Researcher: The target is acyl carrier protein from Chloroflexus aurantiacus: MASPEMEERLRKIIVDQLGVEPEQVVPSASFTKDLNADSLDLVELIMSIEEEFGVEISDEEAEKIQTVADALNYLETHQSNE

The starting antibody Fv, numbered sequentially along each chain, is: VH: QVQLQQSGPRLVRPSQTLSLTCAISGDSDEGLVPINSWIRQSPSRGLEWLGRTFYVRRWYNDYAVSVKSRITVNPDTSRNQFTLQLNSVTPEDTALYYCARTEADISRFGRNVPPYWGQGTLVTVSS VL: QSALTQPASVSGSPGQSITISCTGTSSDVENLVSVNWYQQHPDKAPKVLLYERNYFPSGVSSRFSGSKSGNTASLTISGLQAEDQADYHCSSRAYDNPTVFGGGTKLTVL

Folding the sequences together gives this model.
């Protein structure tokens, strides 16, 4: 279960990178279909997530991150509590 | 300040492969991500985006659904060029072909709207 | 039919203001996203005039302005000049492509 802090940090990245309203960034939202991300947007979004959360996301893992919930689930399982 | 110079044949026969090259010159901003694209224009279809290539830790390609099965866009960094290859052409592929380039920053706006365009190559597909 | 519909032609006299519309006509562009405008003079490549989100490239005259309401975007050219005679294209993001273009509008300055 993702923390409220993790969710807010992720929402901010998504809002800033994709230029969407915070209200659009719900767990079920698809980056491409609901948030209008193209492939370059997704690459840059993944890099911003890596930098913010101190993780390394392989290309294979990135392909599985299609919704906001997918990103939260990835972070929950790959980021240690600090 | 970036200039694009196109080359390639102007006549291609049906079922053959259309190949065009775009040479890049001038000063580019090394802090930005270059996005190299192909766009074509015809009287019946207007402007049509075909595909792009860009490098962010590795090379990526995106292609328009209408041509995805037949198109390849390849970078050639050693010659500072990129190419279009469109297989199995038909007369519907007759068009004025442009290469184009965007130098994108971390901001998303404008990256799909290239400021730099080649001079255009009119390619006719005819027997 | 193009996913974006523009009038085929518009005309105006020097000094007037004119408006060119761009309307999404398919489900792929129902809510216009990332609308941009291009000017194209004969035998030349398109030139960017306006990015959505109020970003203007360097060197674009303040006489050009854009607006959007629902599924229609508009380019307004004020103080029309002879050199504004050209084709004008709009673009938007679509579901399947990062860019789809309108059919173009030929502007004639009388």
């Amino acid at each position: 279960m993702a923390s409220p802090e993790m969710e807010e940090r992720l929402r901010k990245i998504i809002v800033d990178q994709l230029g969407v309203e915070p209200e659009q960034v719900v767990p079920s939202a698809s980056f491409t279909k609901d948030l209008n991300a193209d492939s370059l947007d997704l690459v840059e979004l993944i890099m911003s997530i890596e930098e913010e959360f101190g993780v390394e996301i392989s290309d294979e893992e990135a392909e599985k991150i299609q919704t906001v919930a997918d990103a939260l689930n990835y972070l929950e399982t790959h980021q240690s509590n600090e | 300040q970036v200039q694009l110079q196109q080359s390639g044949p102007r006549l291609v026969r049906p079922s053959q492969t259309l190949s065009l090259t775009c040479a890049i010159s001038g000063d580019s901003d090394e802090g930005l991500v270059p996005i190299n694209s192909w766009i074509r224009q015809s009287p019946s279809r207007g402007l049509e985006w075909l595909g792009r290539t860009f490098y962010v830790r590795r090379w990526y390609n995106d292609y328009a659904v209408s041509v995805k099965s037949r198109i390849t866009v390849n970078p050639d960094t050693s010659r500072n060029q990129f190419t279009l290859q469109l297989n199995s052409v038909t007369p519907e592929d007759t068009a004025l072909y442009y290469c184009a380039r965007t130098e994108a920053d971390i901001s998303r706006f404008g990256r799909n709207v290239p400021p730099y365009w080649g001079q255009g190559t009119l390619v006719t597909v005819s027997s | 039919q193009s996913a974006l519909t523009q009038p085929a032609s518009v005309s105006g006299s020097p000094g007037q203001s004119i408006t060119i519309s761009c309307t999404g006509t398919s489900s792929d562009v129902e809510n216009l996203v990332s609308v941009n405008w291009y000017q194209q003079h004969p035998d030349k490549a398109p030139k960017v005039l306006l990015y959505e989100r109020n970003y203007f490239p360097s060197g674009v005259s303040s006489r050009f302005s854009g607006s959007k309401s629902g599924n229609t975007a508009s380019l307004t050219i004020s103080g029309l000049q002879a050199e504004d005679q050209a084709d004008y294209h709009c673009s938007s993001r679509a579901y399947d492509n990062p860019t789809v273009f309108g059919g173009g509008t030929k502007l004639t300055v009388l």

Modeller: Every structure and outcome here is a computed prediction, untested by experiment.

Researcher: What happens with heavy Ser107→Gly and Phe109→Arg in CDR-H3, plus light Tyr55→Lys in CDR-L2?

Modeller: Predicted affinity rises, and this becomes the parent sequence. None of the old residues steadily engages the target. Now the heavy Gly107 backbone hydrogen-bonds to target Glu44, and heavy Arg109 lies against target Leu18 and Gly19, while light Lys55 stays uninvolved. Glycine's flexibility may let the loop settle closer, though the effects cannot be separated.

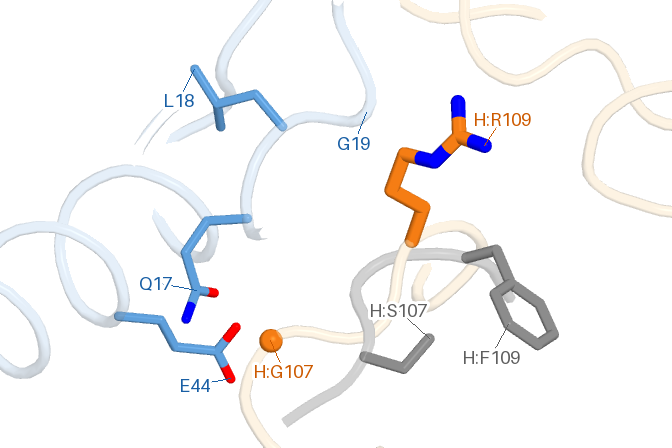
Heavy Phe109→Arg and Ser107→Gly near target Gln17, Leu18, Gly19 and Glu44, with old side chains gray, new ones orange and target residues blue. Here and below, any dashes link polar atoms that lie close in one sampled model; the text counts only contacts that most of the models share.

Researcher: And heavy Arg57→Ala in CDR-H2, heavy Arg109→Met, and light Tyr95→Ser in CDR-L3?

Modeller: That candidate ranks far lower. In the parent sequence, heavy Arg57 meets target Met47 and forms a salt bridge with Glu50, heavy Arg109 covers target Leu18 and Gly19, and light Tyr95 rests on target Lys33. Giving these up may be the cost, but the candidate cannot be placed reliably, so its contacts are unknown.

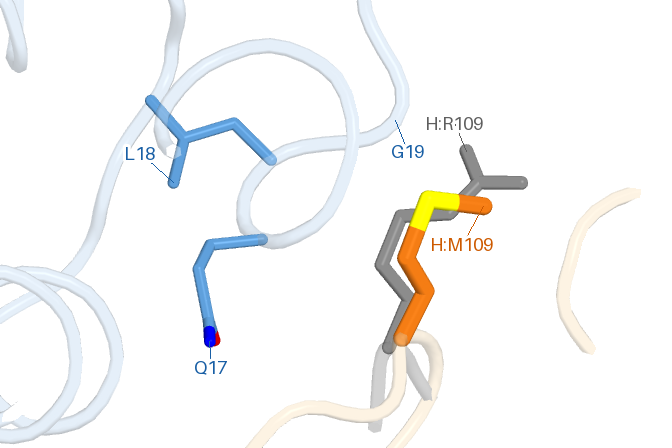
Heavy Arg109→Met, laid onto the parent pose, near target Gln17, Leu18 and Gly19.

Researcher: What about heavy Val56→Leu in CDR-H2 with light Arg93→Asn in CDR-L3?

Modeller: It ranks about level, so the parent sequence stays. Leucine covers target Val43 and Met47 just as valine does. Light Arg93's salt bridge to target Asp41 and hydrogen bond to the Asn36 backbone give way to a faint contact with Asn36. Those bonds may be dispensable, or offset by a new one from heavy Arg57 to the target Ile57 backbone.

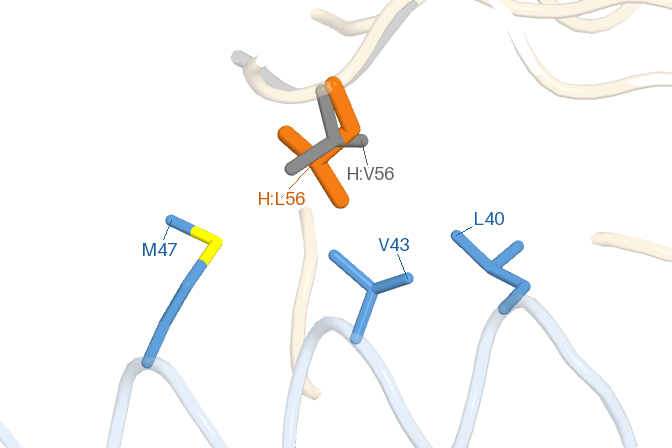
Heavy Val56→Leu beside target Leu40, Val43 and Met47.

Researcher: How do heavy Arg57→His and, in CDR-H3, Arg111→Ser fare?

Modeller: They are expected to hurt and are dropped. Histidine sits against target Asp59 instead of Met47 and Glu50. Serine keeps neither heavy Arg111's contact with target Leu40 nor its salt bridges to Asp41 and Glu44. The binder shifts, and heavy Arg58 loses its bridge to target Asp59. Removing positive charge plausibly suits this acidic surface poorly.

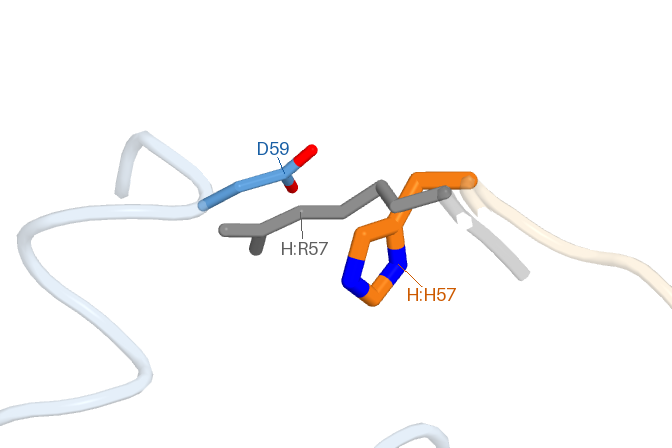
Heavy Arg57→His near target Asp59, with the old binder laid onto the new pose.

Researcher: What of heavy Arg108→Gly and Arg111→Pro, both in CDR-H3?

Modeller: Predicted affinity is essentially unchanged, and neither is kept. Heavy Arg108 only grazes target Glu44, so glycine gives up little. Proline loses the contacts with target Leu40, Asp41 and Glu44, while a shifted pose brings heavy Ile106 onto target Met47. Heavy Arg111 thus looks replaceable, hinting that position 57 matters more in the previous candidate.

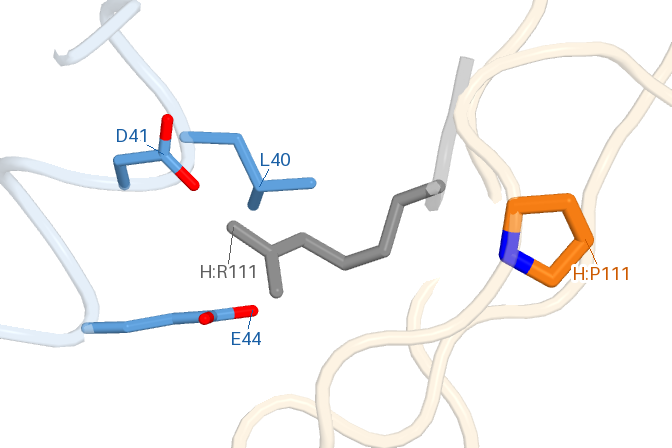
Heavy Arg111→Pro near target Leu40, Asp41 and Glu44.

Researcher: And heavy Ile106→Arg and Asn112→Ile in CDR-H3, with light Asn31→Asp in CDR-L1?

Modeller: The ranking hardly moves, so the parent sequence stands. Heavy Arg106 keeps isoleucine's contact with target Glu44, adding Met47 and a salt bridge to Glu51. However, heavy Ile112 cannot make asparagine's hydrogen bond to target Asp38, and light Asp31 loses a marginal contact with target Asn36. Gains and losses may cancel.

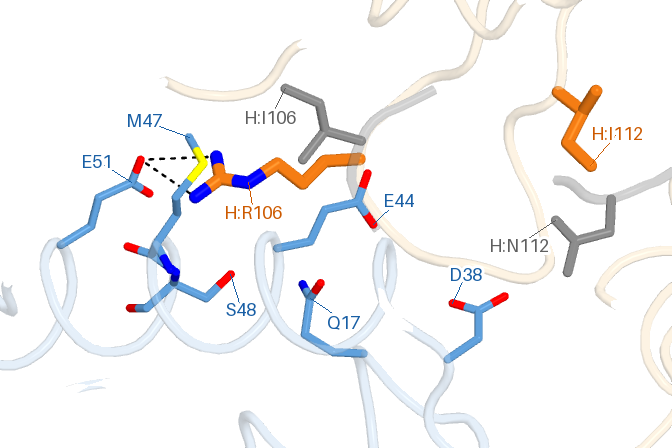
Heavy Ile106→Arg and Asn112→Ile with target Asp38, Glu44, Met47 and Glu51.

Researcher: Suppose heavy Ile106→Arg comes instead with nearby Ala104→Lys?

Modeller: This scores above the parent sequence and replaces it. Where alanine has no lasting contact, heavy Lys104 reaches target Leu40 and forms a salt bridge with Glu44. Heavy Arg106 now merely brushes that glutamate, and heavy Phe54 gains target Val43. Lysine's hydrocarbon stem and charged tip seem suited to a leucine beside an acid, although no candidate isolates that mutation.

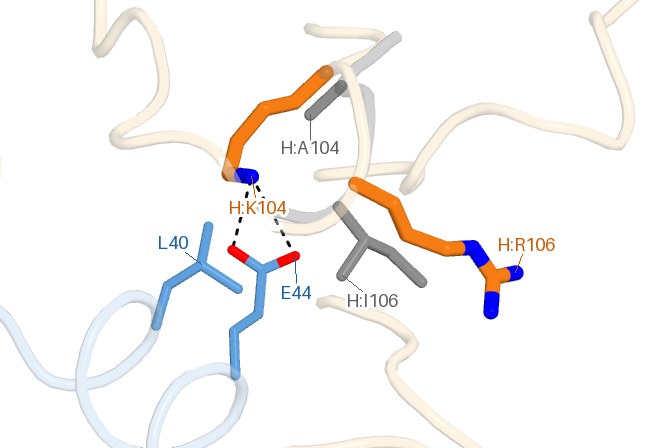
Heavy Ile106→Arg and Ala104→Lys beside target Leu40 and Glu44.

Researcher: In the same loop, what do heavy Asp105→Leu and Arg106→Asn do?

Modeller: Predicted affinity falls, so both are discarded. Each position only skims target Glu44 before and after, and the contacts do not explain the drop.

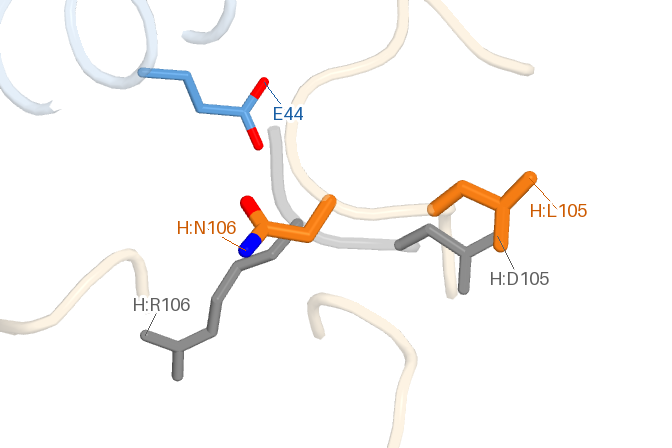
Heavy Arg106→Asn and Asp105→Leu near target Glu44.

Researcher: How about heavy Lys104→Trp with light Tyr95→Ser?

Modeller: The calculation strongly disfavors it. Tryptophan spreads over target Leu40, Val43, Glu44 and Met47 but cannot replace lysine's salt bridge. Serine leaves target Lys33 and scarcely reaches Asn36. The binder also moves, breaking heavy Gly107's bond to target Glu44. Broader packing apparently fails to repay these losses, though either mutation could be responsible.

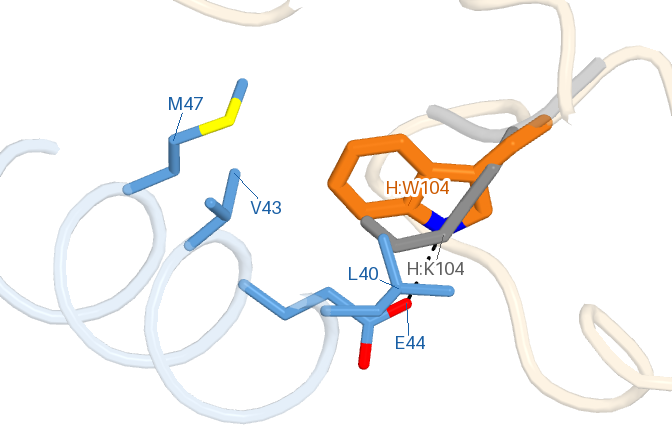
Heavy Lys104→Trp near target Leu40, Val43, Glu44 and Met47, with the old binder laid onto the new pose.

Researcher: And heavy Phe54→Leu in CDR-H2, with light Val33→Glu in CDR-L1 and light Tyr95→Gln?

Modeller: It ranks lower and is set aside. Leucine retains phenylalanine's contact with target Leu40 but misses Val43. Glutamate loosens valine's contact with target Asn36, and glutamine loses tyrosine's with target Lys33. Each mutation thins the packing, so each may contribute.

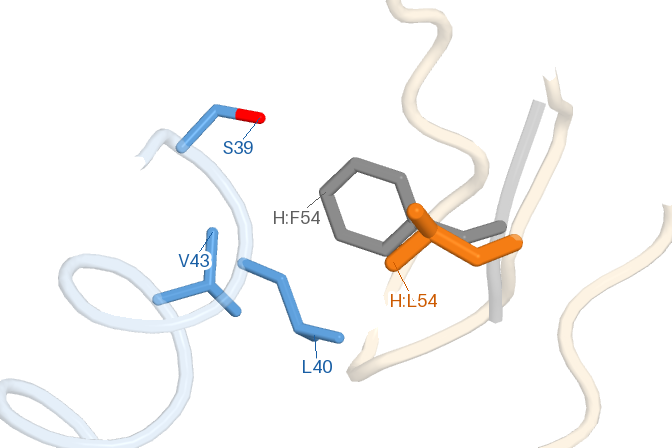
Heavy Phe54→Leu beside target Ser39, Leu40 and Val43.

Researcher: What about heavy Val33→His and Ile35→Met in CDR-H1, plus heavy Arg57→Trp?

Modeller: It scores far below the parent sequence. Both CDR-H1 positions disengage, including heavy Ile35 from target Leu40. Tryptophan keeps target Met47 but has no charge to pair with Glu50. Heavy Arg111 gains contacts with target Leu40 and Glu44 as heavy Lys104 leaves that leucine, a rearrangement that seemingly does not compensate.

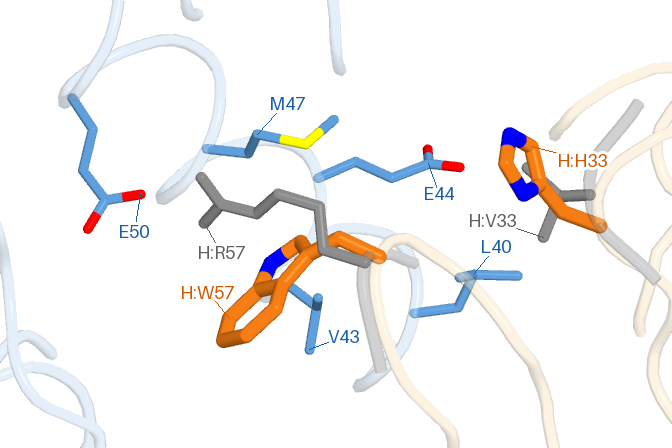
Heavy Arg57→Trp and Val33→His with target Leu40, Val43, Glu44, Met47 and Glu50.

Researcher: What comes of heavy Gly110→Thr in CDR-H3 and light Val33→His?

Modeller: The pair is favored by the calculation and enters the parent sequence. Glycine has no stable contact, whereas heavy Thr110 nestles against target Asp38 and hydrogen-bonds to Asp41 through both backbone and side chain. Histidine, like valine, rests on target Asn36. Heavy Asn112 bonds to target Asp38, while light Arg93 releases target Asp41. A small hydroxyl donor plausibly fits these carboxylates, but histidine may share the credit.

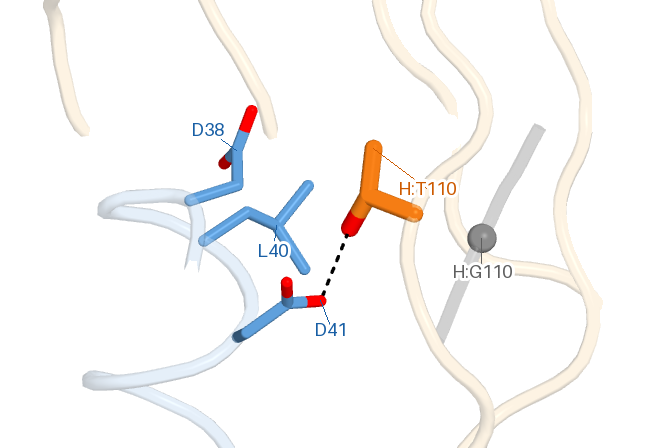
Heavy Gly110→Thr beside target Asp38, Leu40 and Asp41.

Researcher: And heavy Val56→Tyr with Arg58→His in CDR-H2?

Modeller: Predicted affinity falls sharply. Tyrosine still meets target Val43 and Met47 but loses Glu44, and histidine, mostly uncharged, forfeits the salt bridge to target Asp59. The pose changes, and CDR-H3 loses backbone hydrogen bonds to target Glu44 and Gln17. Added bulk, lost charge or both could be the cause.

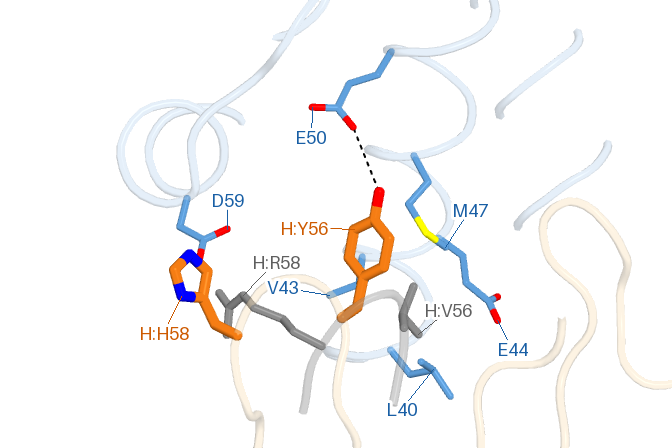
Heavy Val56→Tyr and Arg58→His with target Val43, Glu44, Met47 and Asp59.

Researcher: How does heavy Leu32→Tyr in CDR-H1 do alongside heavy Arg108→Gly?

Modeller: It ranks much lower. Neither residue at heavy 32 steadily contacts the target, but heavy Arg108 now hydrogen-bonds to the target Asp16 backbone. Glycine removes that link, the binder shifts, and neighboring bonds to target Glu44 and Gln17 disappear. The same glycine is tolerated earlier beside heavy Pro111, so either the remodelled loop depends more on arginine or the tyrosine harms indirectly.

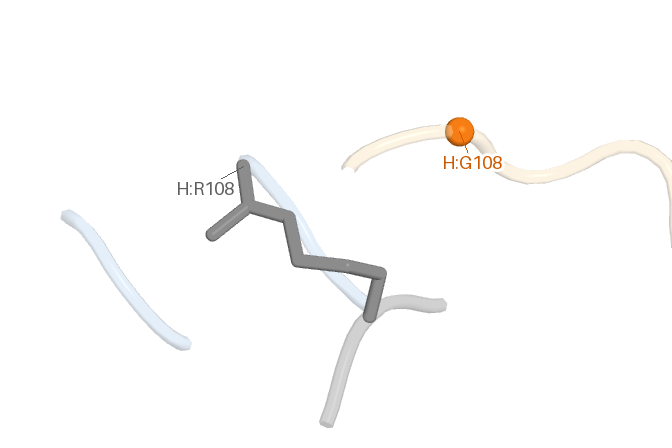
Heavy Arg108→Gly, with the old binder laid onto the new pose and no target residue near enough to draw.

Researcher: What about heavy Thr110→Asp and light His33→Tyr?

Modeller: They score about even with the parent sequence, which is retained. Aspartate loses threonine's hydrogen bonds to target Asp41, and tyrosine leaves target Asn36 for glancing contacts with Leu18 and Gly19. Heavy Arg109 and light Arg93 form salt bridges to target Asp41 instead, suggesting that this acid accepts different partners.

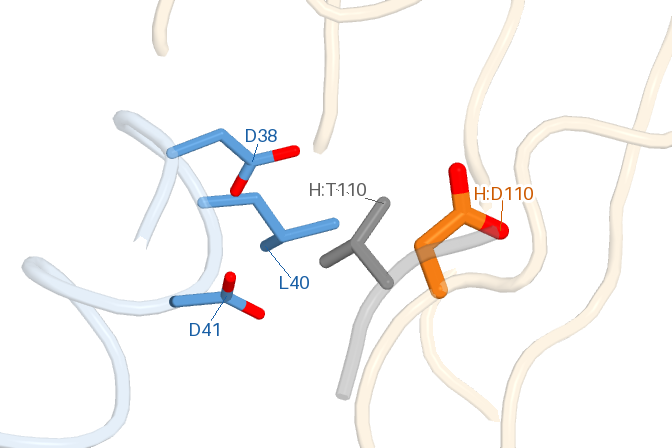
Heavy Thr110→Asp beside target Asp38, Leu40 and Asp41.

Researcher: And heavy Phe54→Leu with heavy Arg106→Lys?

Modeller: That is expected to hurt badly. Lysine, like arginine, just brushes target Glu44. Leucine again holds target Leu40 without Val43, and heavy Val56 slips off target Glu44. Since the lysine preserves charge, the missing ring is the likelier cause, though it is not isolated.

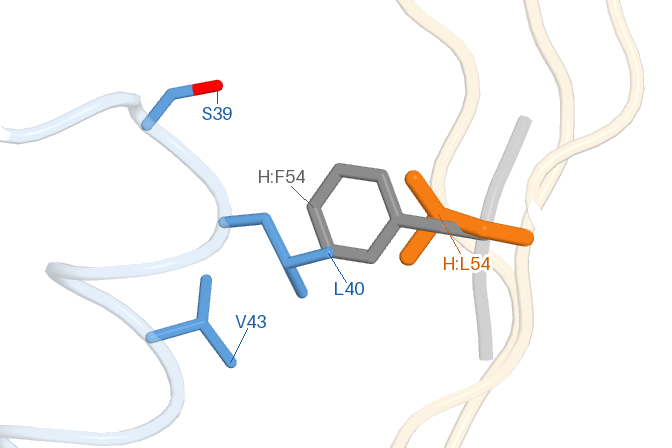
Heavy Phe54→Leu near target Ser39, Leu40 and Val43.

Researcher: What do heavy Arg52→Lys and Phe54→Lys in CDR-H2 give?

Modeller: A far lower ranking, with no dependable placement on the target. In the parent sequence, heavy Arg52 pairs with target Asp38 and hydrogen-bonds to Ser39, while heavy Phe54 covers target Leu40 and Val43. Lysine may lack arginine's bonding geometry at the first site and bury a charge at the second.

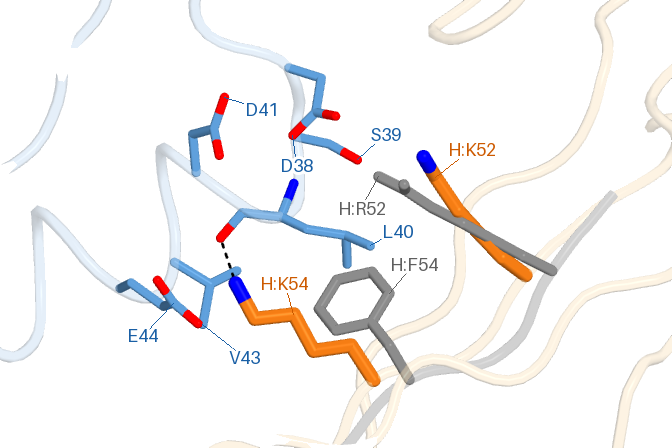
Heavy Phe54→Lys and Arg52→Lys with target Asp38, Ser39, Leu40 and Val43.

Researcher: And heavy Phe54→Leu with light Tyr95→Asp?

Modeller: It is heavily disfavored by the calculation. Aspartate replaces tyrosine's packing against target Lys33 with a salt bridge, while leucine once more misses target Val43 and heavy Val56 loses target Glu44. A new charge pair apparently cannot make up for removing both rings.

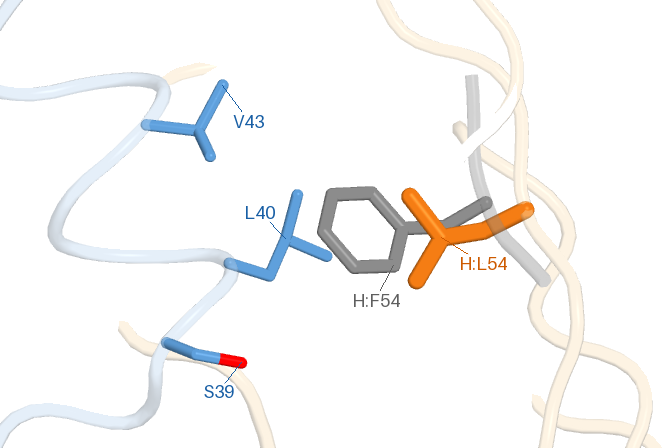
Heavy Phe54→Leu with target Ser39, Leu40 and Val43.

Researcher: Which sequence ranks highest overall?

Modeller: The current parent sequence, carrying heavy Ala104→Lys, Ile106→Arg, Ser107→Gly, Phe109→Arg and Gly110→Thr, with light Val33→His and Tyr55→Lys. It scores far above the start, with moderate confidence in its predicted interface: VH: QVQLQQSGPRLVRPSQTLSLTCAISGDSDEGLVPINSWIRQSPSRGLEWLGRTFYVRRWYNDYAVSVKSRITVNPDTSRNQFTLQLNSVTPEDTALYYCARTEKDRGRRTRNVPPYWGQGTLVTVSS VL: QSALTQPASVSGSPGQSITISCTGTSSDVENLHSVNWYQQHPDKAPKVLLYERNKFPSGVSSRFSGSKSGNTASLTISGLQAEDQADYHCSSRAYDNPTVFGGGTKLTVL

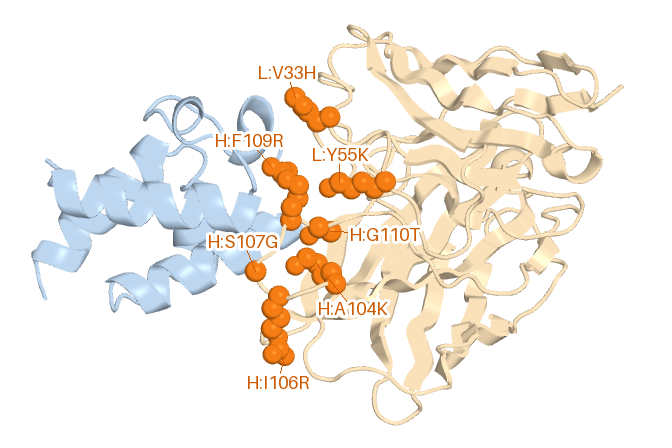
The final complex, with the target pale blue, the binder pale orange and side chains that differ from the start as orange spheres.

Researcher: So what does this target want from a binder?

Modeller: The predictions favor fitted hydrophobic cover for target Leu40, Val43 and Met47, provided by heavy Ile35, an aromatic ring at heavy 54 and a modest aliphatic side chain at heavy 56. Around that patch they favor positive charges, with heavy Arg52, Arg57, Arg58 and Lys104 facing target Asp38, Glu50, Asp59 and Glu44, respectively.

They also favor a hydrogen-bonding CDR-H3, with heavy Gly107 at target Glu44, heavy Arg108 and Arg109 along the target backbone, and a partner such as heavy Thr110 for target Asp41. Light His33 and Tyr95 add packing against target Asn36 and Lys33.

Every candidate replacing heavy Phe54, heavy Arg57 or light Tyr95 ranks lower, as do those with large aromatics at heavy 56 or 104. The predictions argue for avoiding those mutations, with the caution that each appears only alongside others.